Mutating a minibinder against a sugar nucleotide-binding protein

The target was a sugar nucleotide-binding protein from Thermoproteaceae, possibly a single domain of it.

Target sequence: GAVVRVAWIYGLGPGKVNFGKSVVEKLSRGEEVKAIVDQWGSPTLNTLIGEVMARLVDREFEGVLHAAGPRLSRFEFAMAIAKFFGFQTSLVKPISVRDLNYRAQRPRDSSLDSSMAVKMLEVPINDLNYALSIFKGEWEGLRHAGGVG

Starting minibinder: MIRRLTLAAINPDTGEEKVKTIEVEDEDGEDLIKALARVVLELNDELDDDDDDVDIFYFKIEDDDD

Predicted structure:
């Protein structure tokens, strides 16, 4: 079977709060979000992971593949959400890993290069604007389904 | 067509593994993608042990239909 390596998964499921969901929820309520400027990863939308996996199964792919979003700091990711969704960007507050007392050591850069997955599967999983358009559409869909006004 | 798949999510930092089987009626791939997207997030939530983030690095996918 296929093995897919992913990172910093985000999405609007009903379960635990992930960073991307937290950013959207807090900024939509006018709350501040503190975001680390000097830690990098590859925020990856669950919907695009689902698309990658579906295509891997249909191709009967065998092996290991990296499939994740683009390389971003947490601050860059939160800022991109704020801009794309039309939230107040001044609510995104920069912090440094040096300002935090992490209990467990975290890598400064856990980003993944997904160029092979994009080329082979033709899923633009590392295209931030593409991912955010889906993410925003999902968020707007939940607001209309759950809200009367 | 009914698709049956087994997903195993593995947190490489802890070695913890969670497994789910999904069964989905799918005609053009769209229902399969939605089911996979949901299960990926569910498995991510079950393996989330950190303050504000989860680093699930590996998903193993098996097609159970033969």
């Amino acid at each position: 079977g296929a093995v897919v390596r992913v990172a910093w998964i985000y999405g609007l499921g009903p379960g635990k709060v992930n960073f991307g969901k937290s950013v959207v929820e807090k900024l939509s309520r006018g709350e501040e979000v503190k975001a680390i400027v000097d830690q990098w990863g590859s925020p990856t939308l669950n919907t695009l992971i689902g698309e990658v996996m579906a295509r891997l199964v249909d191709r009967e792919f065998e092996g290991v593949l990296h499939a994740a979003g683009p390389r971003l700091s947490r601050f860059e990711f939160a800022m991109a959400i704020a801009k794309f969704f039309g939230f107040q960007t001044s609510l995104v507050k920069p912090i440094s890993v040096r300002d935090l007392n992490y209990r467990a050591q975290r890598p400064r850069d856990s980003s993944l290069d997904s160029s092979m997955a994009v080329k082979m599967l033709e899923v633009p999983i590392n295209d931030l604007n593409y991912a955010l358009s889906i993410f925003k559409g999902e968020w707007e869909g939940l607001r209309h389904a759950g809200g009367v006004g | 067509m009914i698709r049956r798949l087994t997903l195993a999510a593995i947190n490489p930092d802890t070695g913890e593994e969670k497994v789910k089987t999904i069964e989905v009626e799918d005609e053009d791939g769209e229902d399969l993608i939605k089911a996979l997207a949901r299960v990926v997030l569910e498995l991510n939530d079950e393996l989330d042990d950190d303050d504000d983030d989860v680093d699930i690095f590996y998903f193993k996918i098996e097609d159970d239909d033969d």

All structures and binding effects described here were computed with a model, not measured.

The first step, R3K/D53T/I56T/Y58K, is worth a look because it did not move predicted binding. On the binder's first strand, K3 kept the salt bridge to target D58. On its third strand, T53 traded a salt bridge with target R74 for a backbone hydrogen bond to target R106, T56 stayed peripheral, and K58 only brushed target V3 and R5, where the tyrosine had rested. These side chains seemed replaceable, and the starting design remained the current lead.

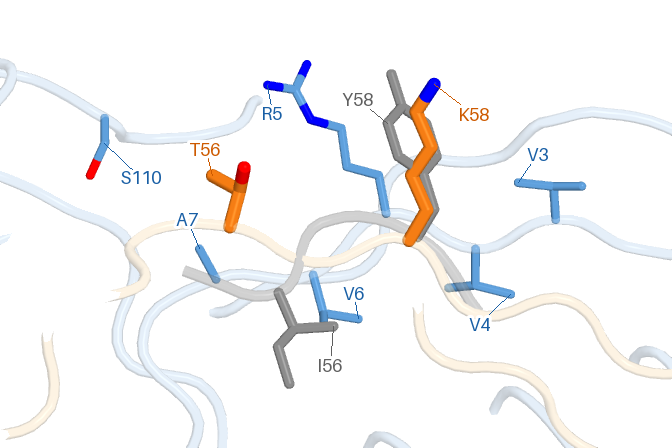
I56T and Y58K near target V3, R5 and V6, with the old binder overlaid on the new pose, old side chains in gray, new ones in orange and target residues in blue. Dashes in these pictures mark polar contacts in a single prediction; the text follows the consensus of the predictions, so the two can differ.

Binding under N44L/D55I/Y58I/F59L was predicted to be preserved. L44, in the binder's helix, lay against target I9 as the asparagine had, but the third strand slid by two residues along the target's strand. I55 gave up the aspartate's bonds to target W8 and R106 and paired with target V6. L59 paired with target A2 instead of V4 and covered target M53 and V57, while I58 made little contact. Strands pair through their backbones, which may explain why another alignment served equally well. The lead did not change.

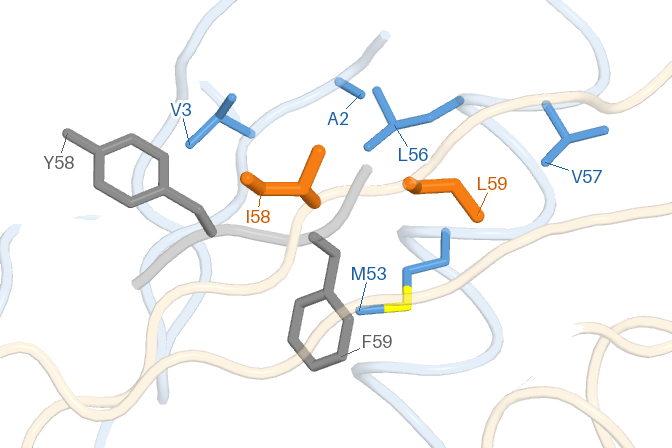
F59L and Y58I near target A2, V3, M53 and V57, with the old binder overlaid on the new pose.

According to the structural model, R38Y/F59M left binding unaffected. In the helix, Y38 reached target G13 and P14, a loop surface suited to a flat ring, whereas the arginine had only grazed target N46. M59 kept its backbone pairing and its contact with target V6, but lost the phenylalanine's reach to target I9 and M53. Gain and loss may have cancelled, and neither mutation was kept.

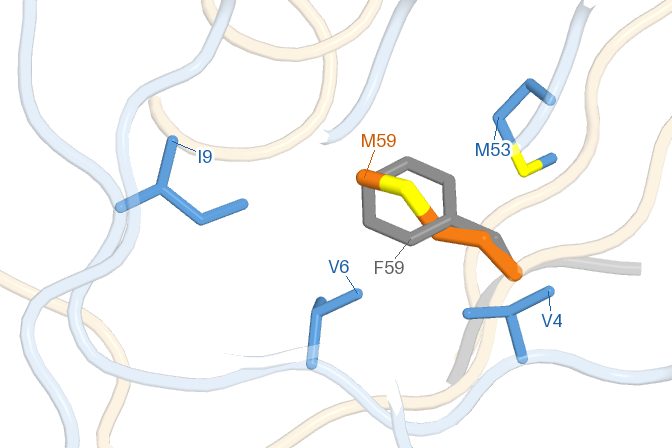
F59M beside target V4, V6, I9 and M53.

The next step, L41K/D48Q, made no appreciable difference to predicted binding. The helix residue L41 had sat against target G11 and N46. Lysine retained both contacts, added target L12 and hydrogen-bonded to the backbone of target P14 and K16. Its long stem can stand in for leucine while its tip reaches carbonyl groups. Q48, in the following loop, kept the backbone bond to target K16. Contacts faded elsewhere, perhaps offsetting the new bonds, and the current lead stood.

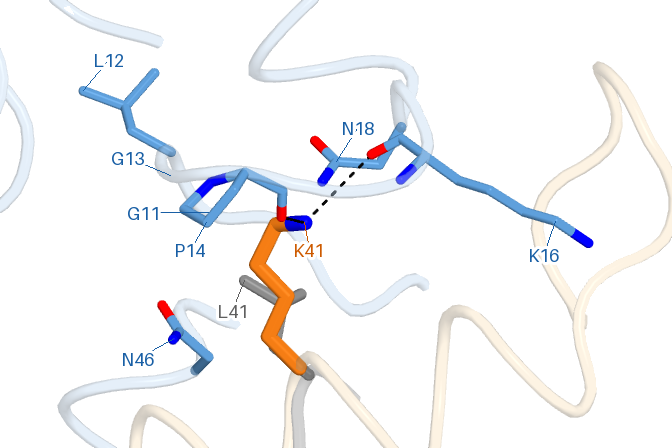
L41K among target G11, L12, P14, K16 and N46.

Under L36Q/L41N, predicted binding was severely impaired. L36 had joined the binder's helix to target G50, M53 and A54, a nonpolar patch on a target helix. Q36 hydrogen-bonded to the G50 backbone and still touched M53, but lost A54. N41 bonded to target L12 and N46 but left G11, and binder A37 and D45 each lost a backbone hydrogen bond. The new polar contacts probably could not repay the cost of burying amides in place of leucines. Both mutations were dropped.

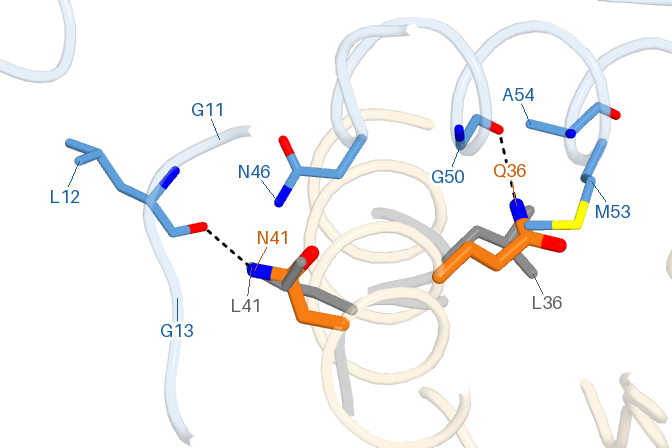
L41N and L36Q facing target L12, N46, G50, M53 and A54.

In the model, A37F/I56V sharply decreased binding. The small helix residue A37 had nestled against target N46 and formed a backbone hydrogen bond with it. F37 touched target N46 and T47 but lost that bond, while V56 was as marginal as the isoleucine had been. A ring too bulky for this close approach was the likelier cause, although it was not tested alone. The pair was discarded.

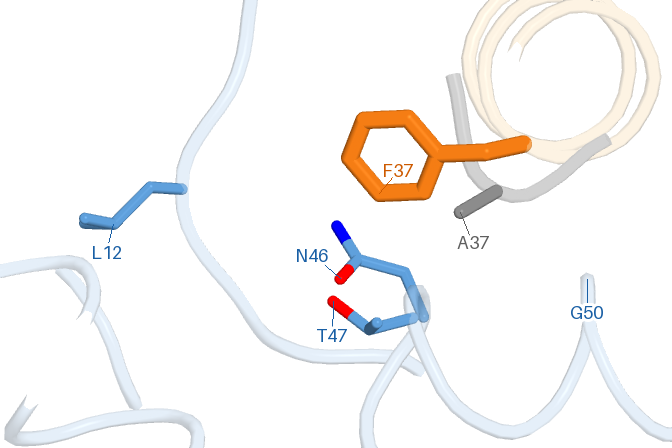
A37F beside target L12, N46, T47 and G50.

F59L/I61A merits a look because it left predicted binding about where it was. The third strand again slid by two residues, with binder D55 pairing with target V6 and binder F57 with target V4. L59 inherited the former role of I61, pairing with target A2 and covering target M53 and V57, while A61 barely reached the target. The patch thus stayed covered, which may explain the tolerance. The current lead was retained.

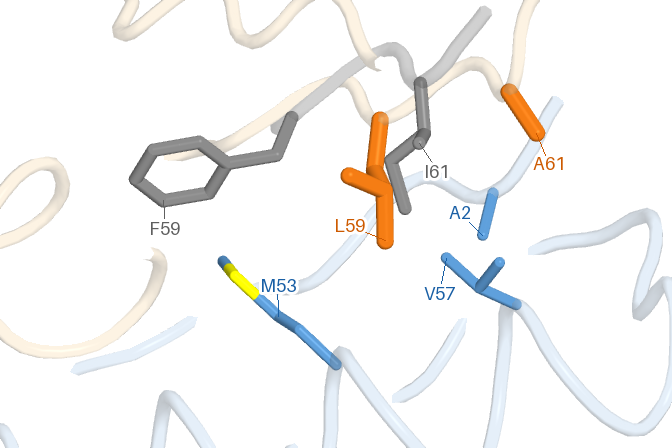
F59L and I61A near target A2, M53 and V57, with the old binder overlaid on the new pose.

Binding under D53T/Y58I/F59L/I61A was predicted to be improved. The pose shifted again, with binder V54 now pairing with target V6. I58 moved from the tyrosine's place over target V3 and R5 onto target M53 and V57, a good match for a branched hydrocarbon, and L59 and A61 left the interface. T53 lay against target R5, while binder D51 took over the salt bridge to target R74 and gained a backbone bond to target W8. Each mutation had already appeared in a neutral step, so the gain probably came from the combination and its new strand alignment. This design became the current lead.

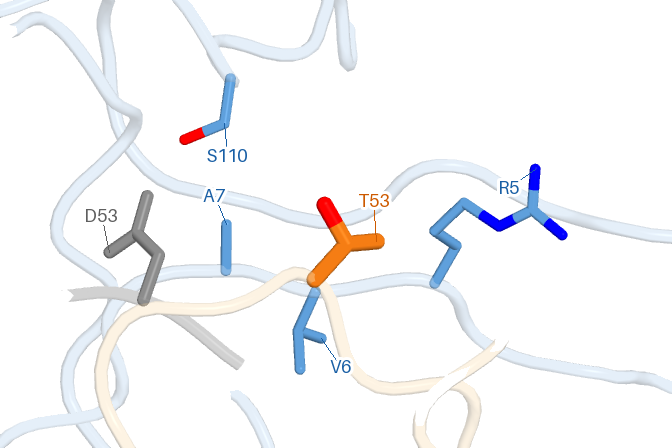
D53T near target R5, V6, A7 and S110, with the old binder overlaid on the new pose.

According to the structural model, L5R/D55G decreased binding. R5, on the binder's first strand, still touched target V57, but brought a charge to a nonpolar contact. In the lead, D55 lay against target V3 and formed a salt bridge with target R5. G55 lost these contacts and paired with target V6 instead, suggesting that the strand had slipped, and binder D51 lost its bonds to target W8 and R74. Glycine's poor strand propensity may have contributed. Neither mutation was carried forward.

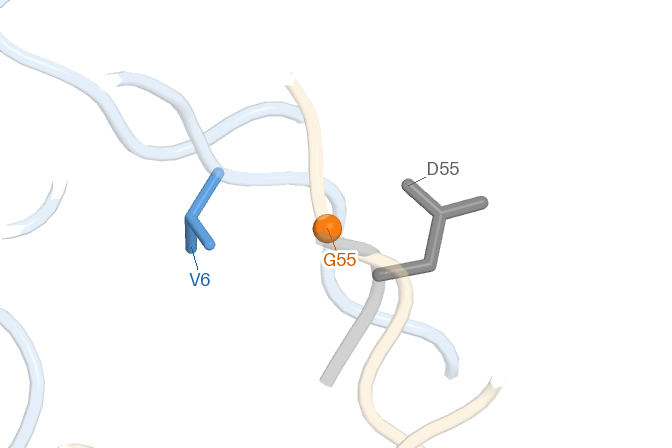
D55G beside target V6, with the old binder overlaid on the new pose.

A37P/V40I/L41R/D52E deserves attention because it greatly impaired predicted binding. In the helix, P37 lost the backbone bond to target N46 and moved toward target T47 and G50. I40 exchanged target I9 for N46, and R41 left target G11 to bond with the backbone of target L12. The loop residue E52, previously peripheral, gained a backbone bond to target W8 and a salt bridge to target R106. Proline distorts helices and was a natural suspect, though the four effects could not be separated. The current lead stayed.

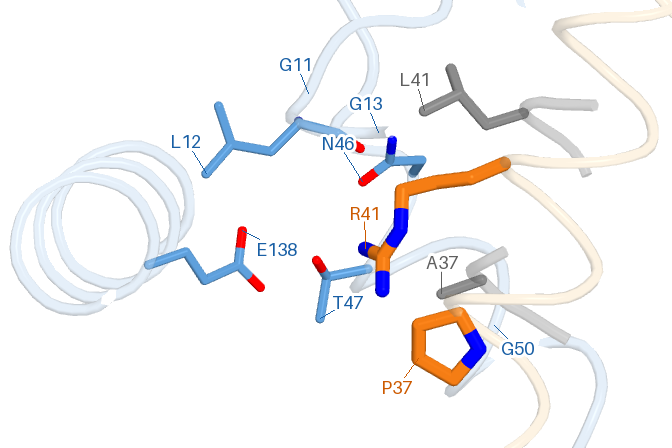
L41R and A37P near target G11, L12, G13, N46, T47 and G50.

Predicted binding under L41V/D48I was impaired. The shorter V41 kept target N46 but no longer reached target G11, and I48 lost the aspartate's faint contact with target K16. Binder D45 and L47 also lost their backbone bonds to K16. A looser hold on this target loop was a plausible cause, and the mutations were set aside.

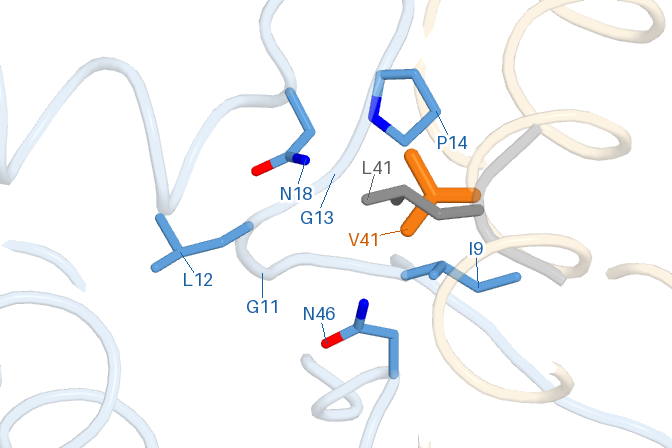
L41V near target I9, G11, P14 and N46.

The model indicated that L36I/L41M/D55V/F57S left binding unaffected. I36 covered target G50, M53 and A54 just as leucine had, while M41 kept only target N46. On the third strand, V55 lost the salt bridge to target R5, and S57 only skimmed target V3, where the phenylalanine had packed. The backbone bonds from binder D45 and L47 to target K16 disappeared again, so their loss alone could not explain the previous decline. New helix contacts with target P14 and G50 may have compensated. The lead was unchanged.

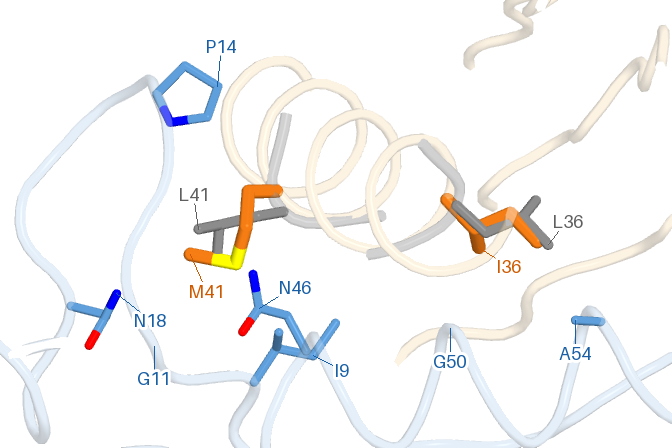
L41M and L36I near target G11, N46, G50 and A54.

The step P12Q/L36M/V54Y/D55E weakened predicted binding. Q12 lay in a binder loop that had scarcely met the target, and M36 kept target G50 and M53 but lost A54. Y54 lost both the valine's backbone pairing with target V6 and its contact with target I9, while E55, despite its unchanged charge, no longer formed a salt bridge with target R5. Disrupted strand pairing seemed a reasonable explanation, and none of the four was kept.

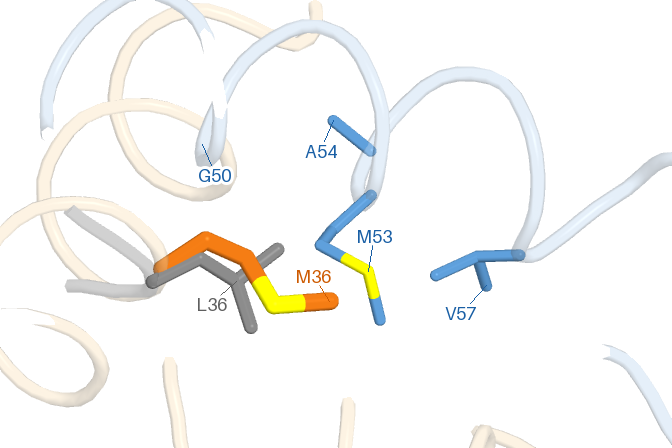
L36M facing target G50, M53, A54 and V57.

Binding under D48K/F57Y was expected to be preserved. K48 remained at the fringe of target K16, which may be why the reversed charge was tolerated. Y57 rested on target V3 as phenylalanine had, with no new bond from its hydroxyl. The current lead again stood.

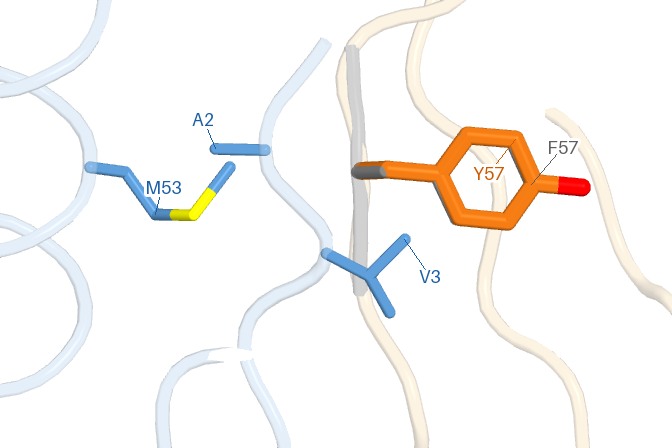
F57Y near target A2, V3 and M53.

According to the structural model, L5Y/D55H decreased binding. Y5 touched target V57, as leucine had, without extending the contact. H55 lost target V3 and the salt bridge to target R5 and paired with target V6, while binder D51 lost its bonds to target W8 and R106. This echoed the slip seen with G55. Since the bridge had also vanished in the neutral step containing V55, strand alignment may have mattered more than charge. Both mutations were dropped.

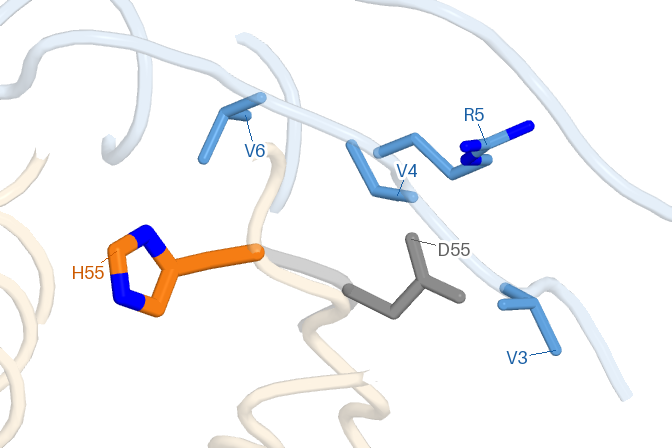
D55H beside target V3, V4, R5 and V6.

L5W/D49V is worth a look because it improved predicted binding. The broad ring of W5 covered target A54 as well as V57, extending the leucine's contact along the nonpolar helix face. Position 49, in the binder's acidic loop, had no lasting target contact before or after, but binder D48 gained a salt bridge to target K16 and binder D50 a backbone bond to target R74. Meanwhile, binder R3 lost its salt bridge to target D58. Better packing, a rearranged loop or both could account for the gain, and both mutations were carried forward.

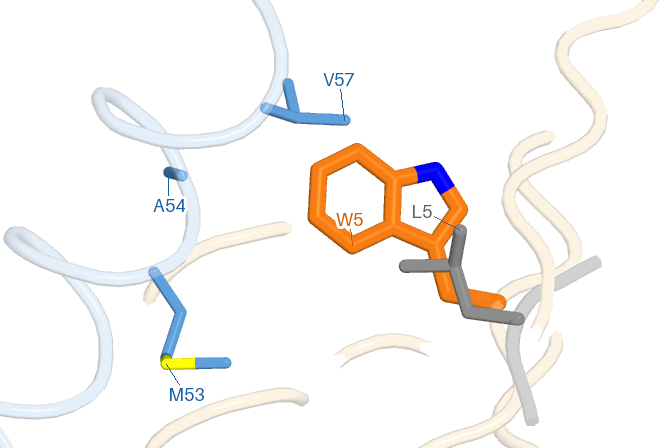
L5W beside target M53, A54 and V57.

That design, carrying L5W/D49V/D53T/Y58I/F59L/I61A, was the best overall. Its predicted binding was far better than that of the starting design, and its interface was modelled with confidence.

Final minibinder: MIRRWTLAAINPDTGEEKVKTIEVEDEDGEDLIKALARVVLELNDELDVDDDTVDIFILKAEDDDD

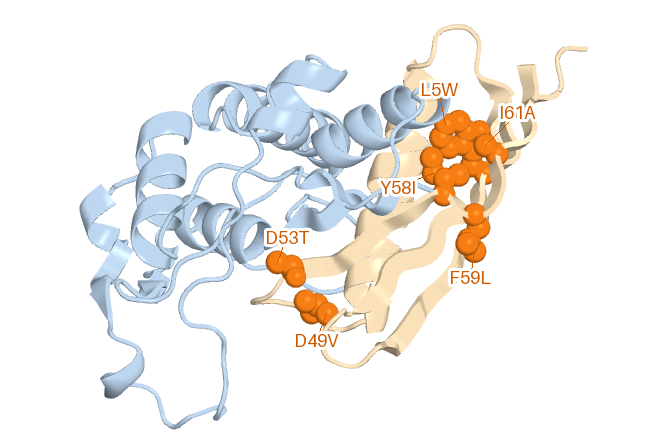
The final complex, with the target in pale blue, the binder in pale orange and the side chains that differ from the start as orange spheres.

For this target, the predictions favor nonpolar cover for the helix face formed by target G50, M53, A54 and V57. The best design supplied it with tryptophan at binder position 5, leucine or isoleucine being suitable at 36, and isoleucines at 33, 56 and 58. The predictions also favor a strand laid along the target's own, with binder V54 paired to target V6 and binder I56 to target V4. On the binder's helix, they favor a small alanine at 37 against target N46, valine at 40 against target I9 and I49, and a side chain with leucine's reach at 41. Aspartates at binder positions 48, 51 and 55 complemented target K16, R106 and R5, although these salt bridges appeared replaceable.

Because mutations came in groups, the warnings are inferences. The predictions disfavor sets that put a bulky residue or proline at binder position 37, short side chains at 41 or a polar amide at 36, and those that disturb the strand pairing around positions 54 and 55.